Q: The target is a DUF559 domain-containing protein: MFTANKNQYSKLDLKGRARRMRHEPTAAEDKLWQQLRGGQLGVKFRRQHSIDRYIVDFVCLSHKLIVELDGAGHAEPDQADYDRGRSALLEELGYCILRFSNEQALNQMDAVLAAIKTNL

The starting binder is a nanobody, numbered sequentially: QLQLVESGGGLVQPGGSLRLSCAASGFTFSRSTMAWVRQPHGKGLEYIATISHRGKLSWYSDSVKGRFTISRDNAKNTLYLQMNSLKPEDTAMYYCAKTTYALGPSGGADYKGQGTQVTVSS

Predicted starting complex, target first:
């Protein structure tokens, strides 16, 4: 199980993974996955999937929809620049990115799922 | 080079209406969540509305819900904000913003424009 902050994990996705870099799902990520897996929304989602040089939390490839969970933290300047470049590339490749907070996934799952389904 | 150019601001009396526009270029507008944010003089930024890439999901802050409507025209790469029943407290610089958060603010905008001033005064 990998554990890394989002900034560090994303920066290492394509250059090779440091042995200490393991993604460990948060409770929010696990809760959302239990709702997305198995085609429950009528489409297939994949978790921790590579697109170009990046790994995304969840993606529906057939509809080019990426879903990601962010913590309730404040973006550092380097993290914000990295996230903007990542988003721009993925959007240029045709993907739409929907982000939700961990709090939203833990406490407002019905709204999160409705937003995802509306954007499929 | 990404550009967001707001227009349509001005002076209006309380109870009046304005429609803001934002011309977007330099990115894939039709795949991006868009937002309107405002900044009253001397205060911080306030997200007031977001709209998903196909225009099917919108979020509004409590301060504008029921009075403002966000919309988009992906064929024209243009974002809109219809502002009705304007109040003096709506006076602010209004910015068009590109974001990825569809259910209201959870982080900063990726980019914002230079803004258009809206002044509501009797």
């Amino acid at each position: 199980m990998f554990t890394a902050n989002k900034n560090q994990y994303s920066k290492l996705d394509l250059k090779g993974r440091a042995r200490r870099m393991r993604h460990e799902p948060t409770a929010a990520e696990d809760k959302l996955w239990q709702q997305l897996r198995g085609g429950q929304l009528g489409v297939k989602f994949r978790r921790q999937h590579s697109i170009d040089r990046y790994i995304v939390d969840f993606v529906c490839l057939s509809h080019k929809l990426i879903v990601e969970l962010d913590g309730a933290g404040h973006a550092e300047p380097d993290q914000a620049d990295y996230d903007r470049g990542r988003s721009a590339l993925l959007e240029e490749l045709g993907y739409c990115i929907l982000r939700f907070s961990n709090e939203q996934a833990l406490n407002q799952m019905d709204a999160v799922l409705a937003a995802i389904k509306t954007n499929l | 080079q990404l550009q967001l150019v707001e227009s349509g601001g001005g002076l209006v009396q309380p109870g009046g209406s304005l429609r803001l526009s934002c011309a977007a270029s330099g990115f894939t507008f039709s795949r991006s969540t868009m937002a309107w944010v405002r900044q009253p003089h001397g205060k911080g930024l306030e997200y007031i509305a977001t709209i998903s890439h196909r225009g099917k999901l919108s979020w509004y802050s409590d301060s504008v819900k029921g009075r403002f409507t966000i919309s988009r025209d992906n064929a024209k790469n243009t974002l809109y904000l219809q502002m009705n029943s304007l109040k003096p407290e709506d006076t602010a610089m209004y910015y068009c913003a590109k974001t990825t958060y569809a259910l209201g603010p959870s982080g900063g905008a990726d980019y914002k424009g230079q803004g258009t001033q809206v002044t509501v005064s009797s």

A: All structures and binding effects here are model predictions, so experiments might show something different.

Q: Binder Ser52 hydrogen-bonds to target Asn119. Is Ser52His tolerated without loss of affinity?

A: Yes, with predicted affinity about unchanged. Histidine keeps that bond and meets target Leu98, while binder Arg54 loses its bond to the Asn119 backbone, perhaps cancelling the gain. The starting design remains the incumbent.

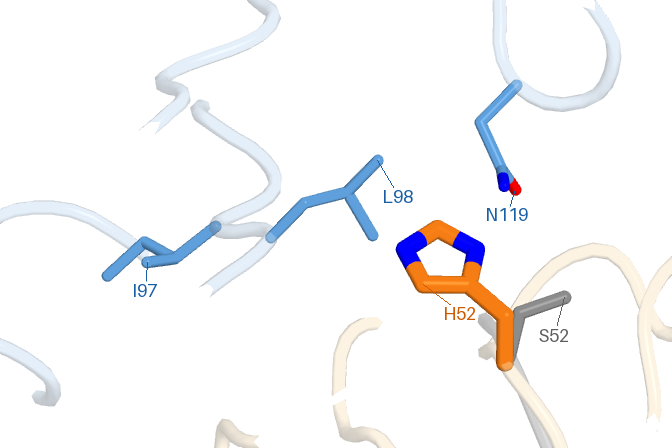
Ser52His, with the old side chain gray, the new one orange, and target Ile97, Leu98 and Asn119 blue. Dashes in these pictures mark polar contacts in a single prediction; some don't hold up in repeat predictions, and the text doesn't count them.

Q: Binder Arg54 hydrogen-bonds to the target backbone at Asn119 and Leu120. What would you anticipate from Arg54Lys?

A: Essentially no change in predicted binding. Lysine keeps only the Leu120 bond, suggesting the other is dispensable. Arginine stays.

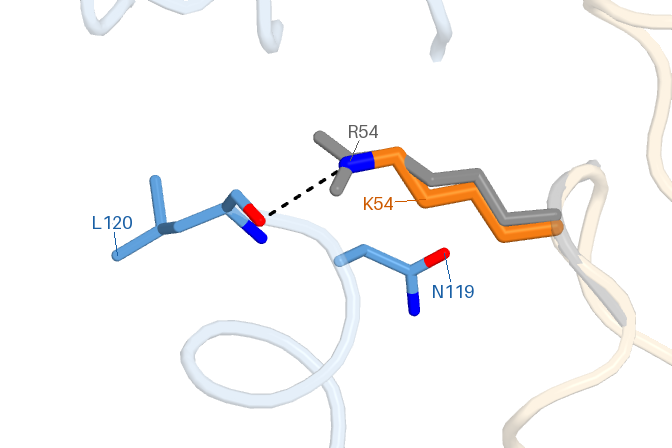
Arg54Lys beside target Asn119 and Leu120.

Q: Binder Ser32 grazes target Glu91. Does Ser32Lys strengthen or weaken binding?

A: It is predicted to weaken it greatly, and is dropped. This candidate has no reliable modelled placement, so contacts cannot explain the loss.

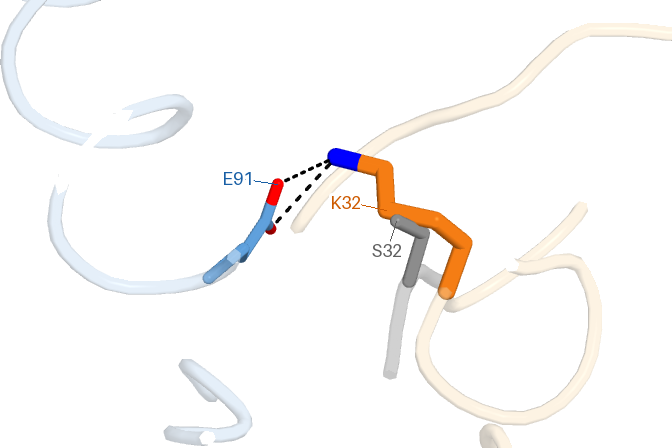
Ser32Lys beside target Glu91.

Q: Binder Asp110 rests against target Arg84. Is Asp110Glu an upgrade or a downgrade?

A: A predicted upgrade, making it the incumbent. Glutamate still meets Arg84, and binder Leu103 gains contact with target Ala115. The longer side chain may let the loop settle more comfortably.

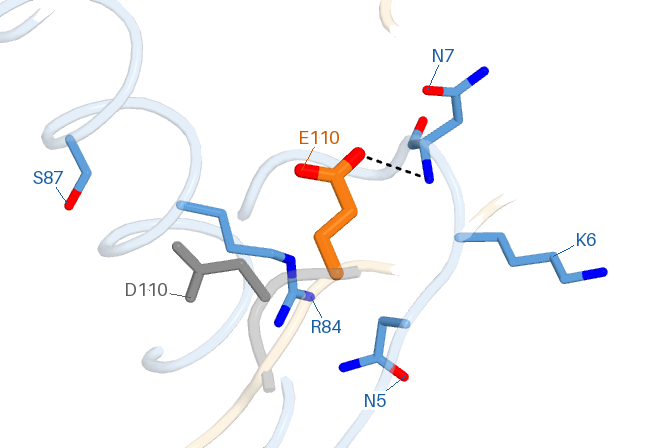
Asp110Glu with target residues including Arg84 and Ser87.

Q: Binder Ala102 only brushes target Leu98. Any binding penalty from Ala102Val?

A: None; it brings a large predicted bonus and joins the incumbent. Valine nestles against target Leu98 and Phe100, probably filling hydrophobic space that alanine leaves open. That apparently outweighs losing binder His53's hydrogen bond to target Asn119 and binder Thr100's packing against target Arg99.

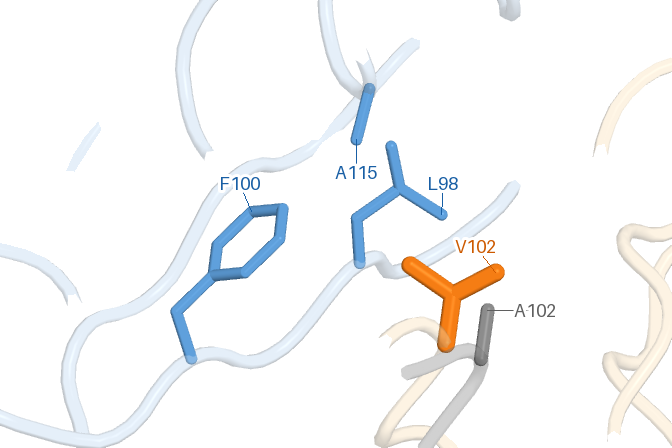
Ala102Val among target Leu98, Phe100 and Ala115.

Q: Binder Lys98 forms a salt bridge with target Glu91. Does Lys98His bind worse than the incumbent?

A: No, it is predicted to be equivalent. The binder shifts and histidine hydrogen-bonds to Glu91, which may compensate for the lost charge pair. Lysine stays.

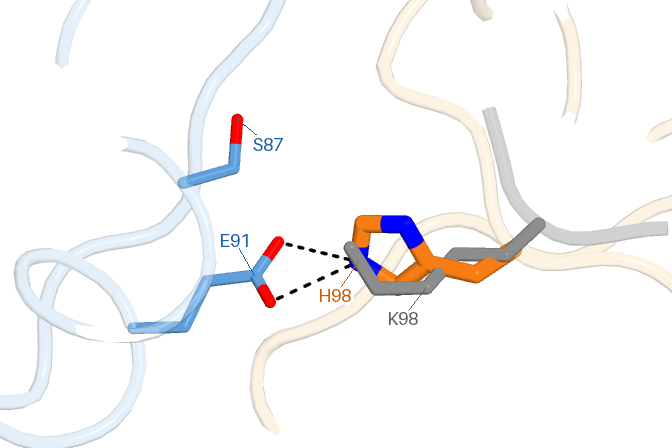
Lys98His near target Ser87 and Glu91.

Q: In the incumbent, Arg54 only skims target Leu120. Is Arg54Tyr tolerated?

A: Yes, computed affinity holds level. Tyrosine finds no lasting contact, suggesting this side chain matters little. Binder Arg31, Glu110 and Tyr111 gain contacts with target Cys96, Ser87 and Arg84, respectively, without net benefit, so the incumbent stands.

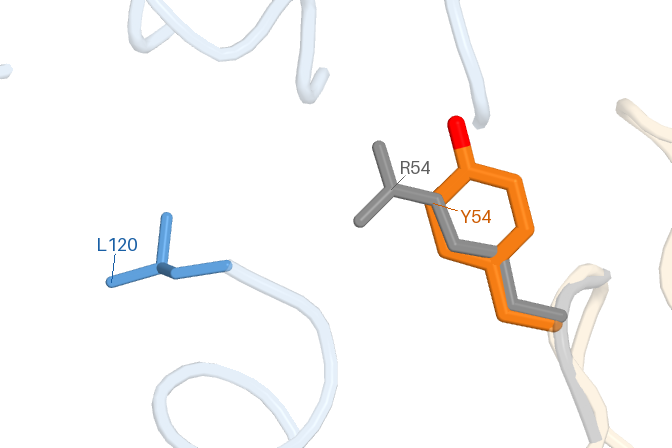
Arg54Tyr beside target Leu120.

Q: Binder Ser106 hydrogen-bonds to target Gln104. What would you expect from Ser106Asp?

A: Essentially the same modelled binding. Aspartate gives up that bond and scarcely reaches target Ser101, so the bond probably contributes little. Serine stays.

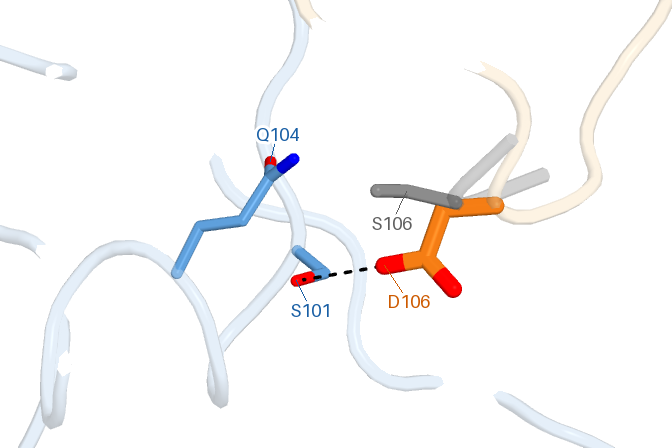
Ser106Asp near target Ser101 and Gln104.

Q: Binder Thr100 lies against target Ile97 and hydrogen-bonds to target Arg99 through both backbone and side chain. Does Thr100Ser strengthen or weaken binding?

A: Neither; predicted binding stays about the same. Serine preserves the bonds but, lacking threonine's methyl group, trades packing against Ile97 for packing against Arg99, apparently an even exchange. It is not adopted.

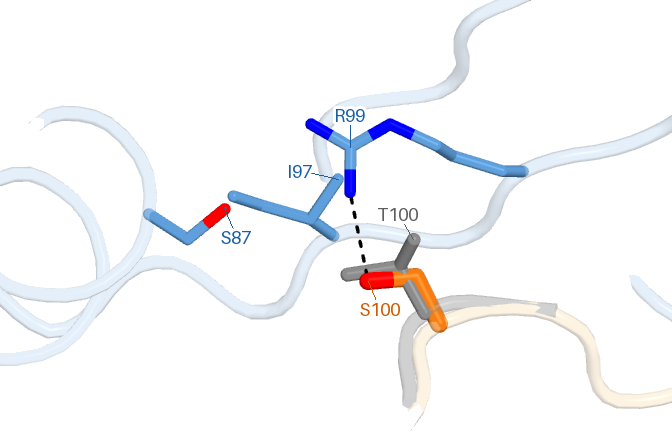
Thr100Ser with target Ser87, Ile97 and Arg99.

Q: Back at binder Ser106, with its bond to target Gln104, is Ser106Glu an upgrade or a downgrade?

A: A sideways move in the predictions. Glutamate lies along target Ser101 and Gln104 without the hydrogen bond, again suggesting a permissive position. The incumbent holds.

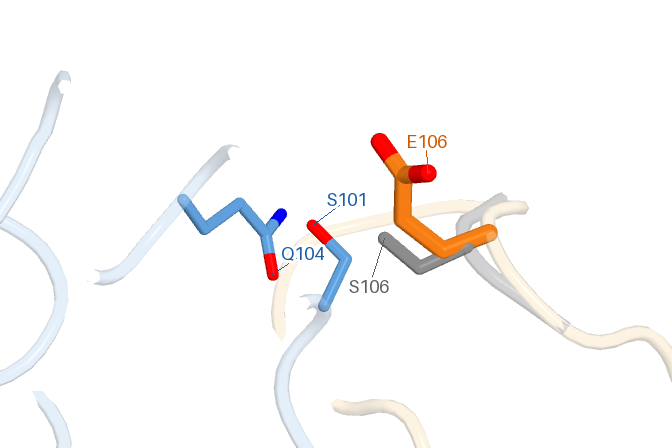
Ser106Glu near target Ser101 and Gln104.

Q: Binder Leu57 sits against Ala115 on a target helix. Any penalty from Leu57Trp?

A: None predicted, and no bonus either. Tryptophan covers target Ala114, Ala115 and Thr118. Binder Leu103 trades target Ala115 for Gln104, and binder Tyr111 meets target Arg84. Leucine may already supply the useful hydrophobic cover, and it stays.

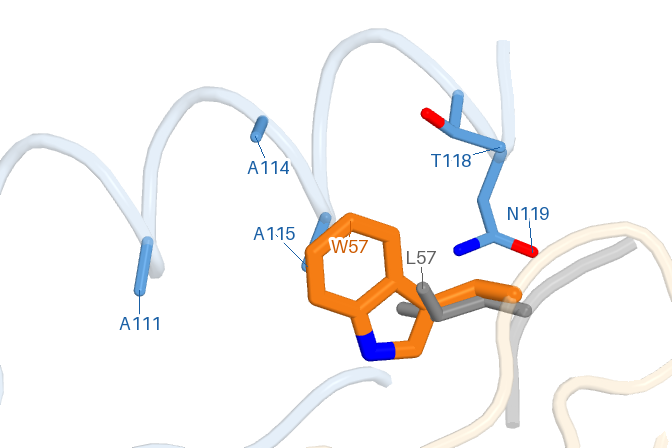
Leu57Trp with target residues including Ala114, Ala115 and Thr118.

Q: At that same contact with target Ala115, is Leu57Asp worse than the incumbent?

A: Yes, predicted binding is far worse, and it is rejected. Aspartate touches target Thr118 instead, and binder Ser32 loses a hydrogen bond to target Glu91. A charge probably suits this nonpolar patch poorly, whereas leucine and tryptophan both cover it.

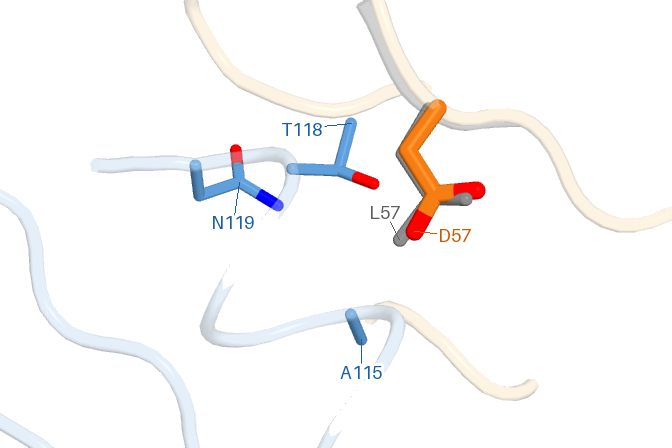
Leu57Asp near target Ala115, Thr118 and Asn119.

Q: Binder His53 leans on target Cys96 and Asn119. Is His53Leu tolerated?

A: No, much predicted affinity is lost, so histidine stays. Leucine keeps both neighbours and its backbone bonds to Asn119, but the binder shifts. Despite gains elsewhere, binder Arg31 loses packing against target Glu91 and Gly94, and binder Ser32 loses its Glu91 bond. Histidine's flat ring may keep that neighbouring loop aligned with the target.

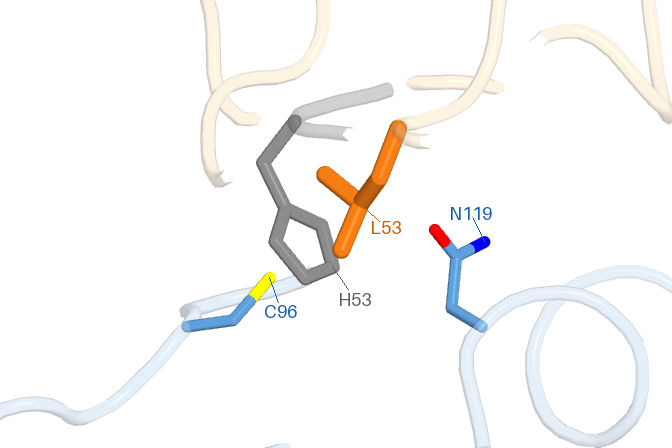
His53Leu beside target Cys96 and Asn119.

Q: Binder Val102 fits against target Leu98 and Phe100. What would you anticipate from Val102Gln?

A: A steep decline in computed binding, so valine stays. Glutamine only grazes target Leu98, Arg99, Ala115 and Asn119. Binder Ser32 and Ser52 lose hydrogen bonds, although His53 regains its own. A polar amide is probably a poor replacement for compact hydrophobic packing.

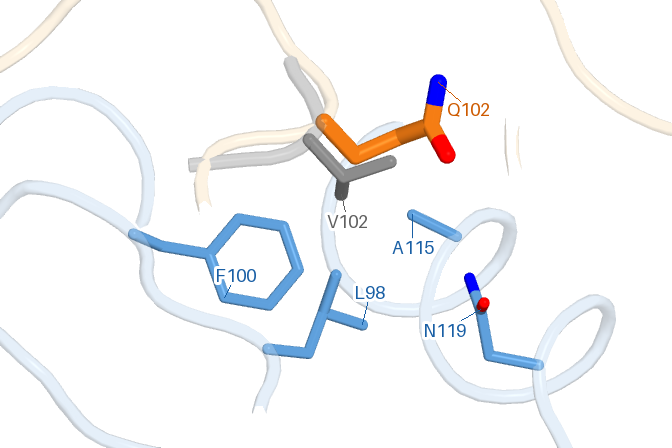
Val102Gln among target Leu98, Phe100, Ala115 and Asn119.

Q: Binder Lys56 lightly touches target Thr118. Does Lys56Ile strengthen or weaken binding?

A: It is predicted to weaken it. Isoleucine actually sits more snugly against Thr118, so the contacts do not explain the decline. Lysine stays.

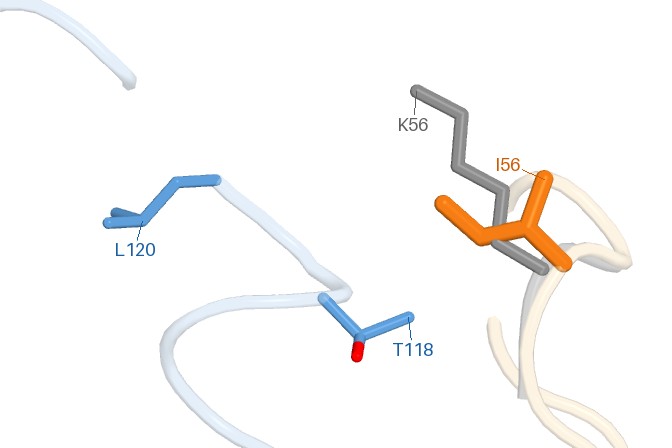
Lys56Ile near target Thr118 and Leu120.

Q: Binder Glu110 rests against target Arg84. Is Glu110Trp an upgrade or a downgrade?

A: Neither, by prediction, and glutamate stays. Tryptophan keeps Arg84 and adds target Tyr9. Since it matches glutamate, which beats aspartate, reach may matter more here than negative charge.

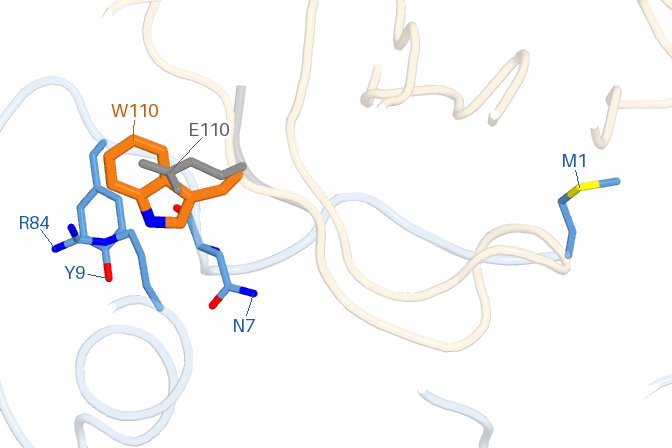
Glu110Trp with target residues including Tyr9 and Arg84.

Q: Binder Thr100 still contacts target Ile97 and hydrogen-bonds to target Arg99. Any penalty from Thr100Val?

A: None; it is a predicted bonus, and is kept. Valine replaces the hydroxyl with a methyl, losing the side-chain bond while retaining the backbone bond and packing against both Ile97 and Arg99. Threonine and serine each pack against just one of these, so fuller nonpolar contact may explain the gain. Binder Glu110 also gains a hydrogen bond to target Ser87, though it approaches the like-charged target Glu91.

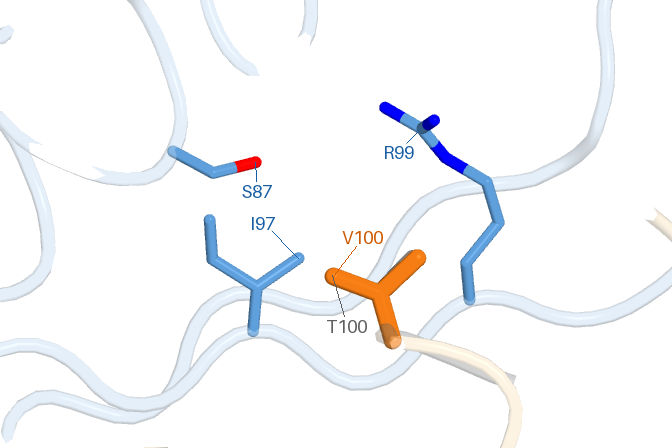
Thr100Val with target Ser87, Ile97 and Arg99.

Q: Which candidate is best overall?

A: Asp110Glu + Ala102Val + Thr100Val, predicted to bind far better than the start, with a confidently modelled interface: QLQLVESGGGLVQPGGSLRLSCAASGFTFSRSTMAWVRQPHGKGLEYIATISHRGKLSWYSDSVKGRFTISRDNAKNTLYLQMNSLKPEDTAMYYCAKTVYVLGPSGGAEYKGQGTQVTVSS

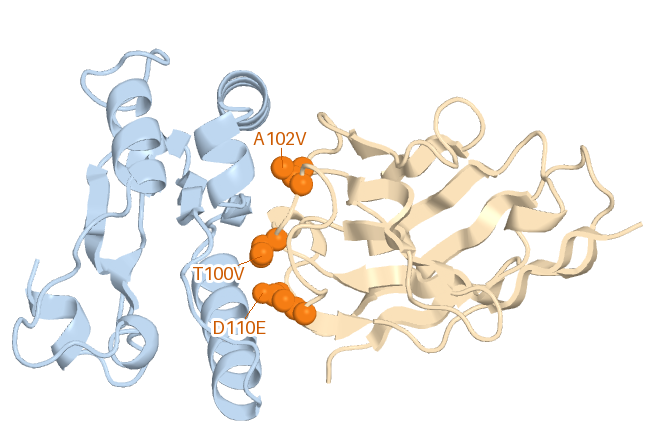
The final complex, with the target pale blue, the binder pale orange, and Asp110Glu + Ala102Val + Thr100Val as orange spheres.

Q: What does this target want from a binder?

A: The predictions favor compact hydrophobic side chains against its strand: binder Val100 on target Ile97 and Arg99, with the backbone hydrogen bond intact, and especially binder Val102 on target Leu98 and Phe100. Binder Leu103 and a hydrophobic residue at 57 extend that cover to the helix around target Ala115. Binder position 110 favors something longer than aspartate against target Arg84.

Around this core, the model keeps binder His53 against target Cys96 and Asn119, binder Tyr101 bonded to target Asp70, and polar partners for target Glu91 at binder 32 and 98. The substitutions tried at binder 52, 54, 98 and 106 make little difference. The predictions disfavor lysine at 32, leucine at 53, isoleucine at 56, aspartate at 57 and glutamine at 102.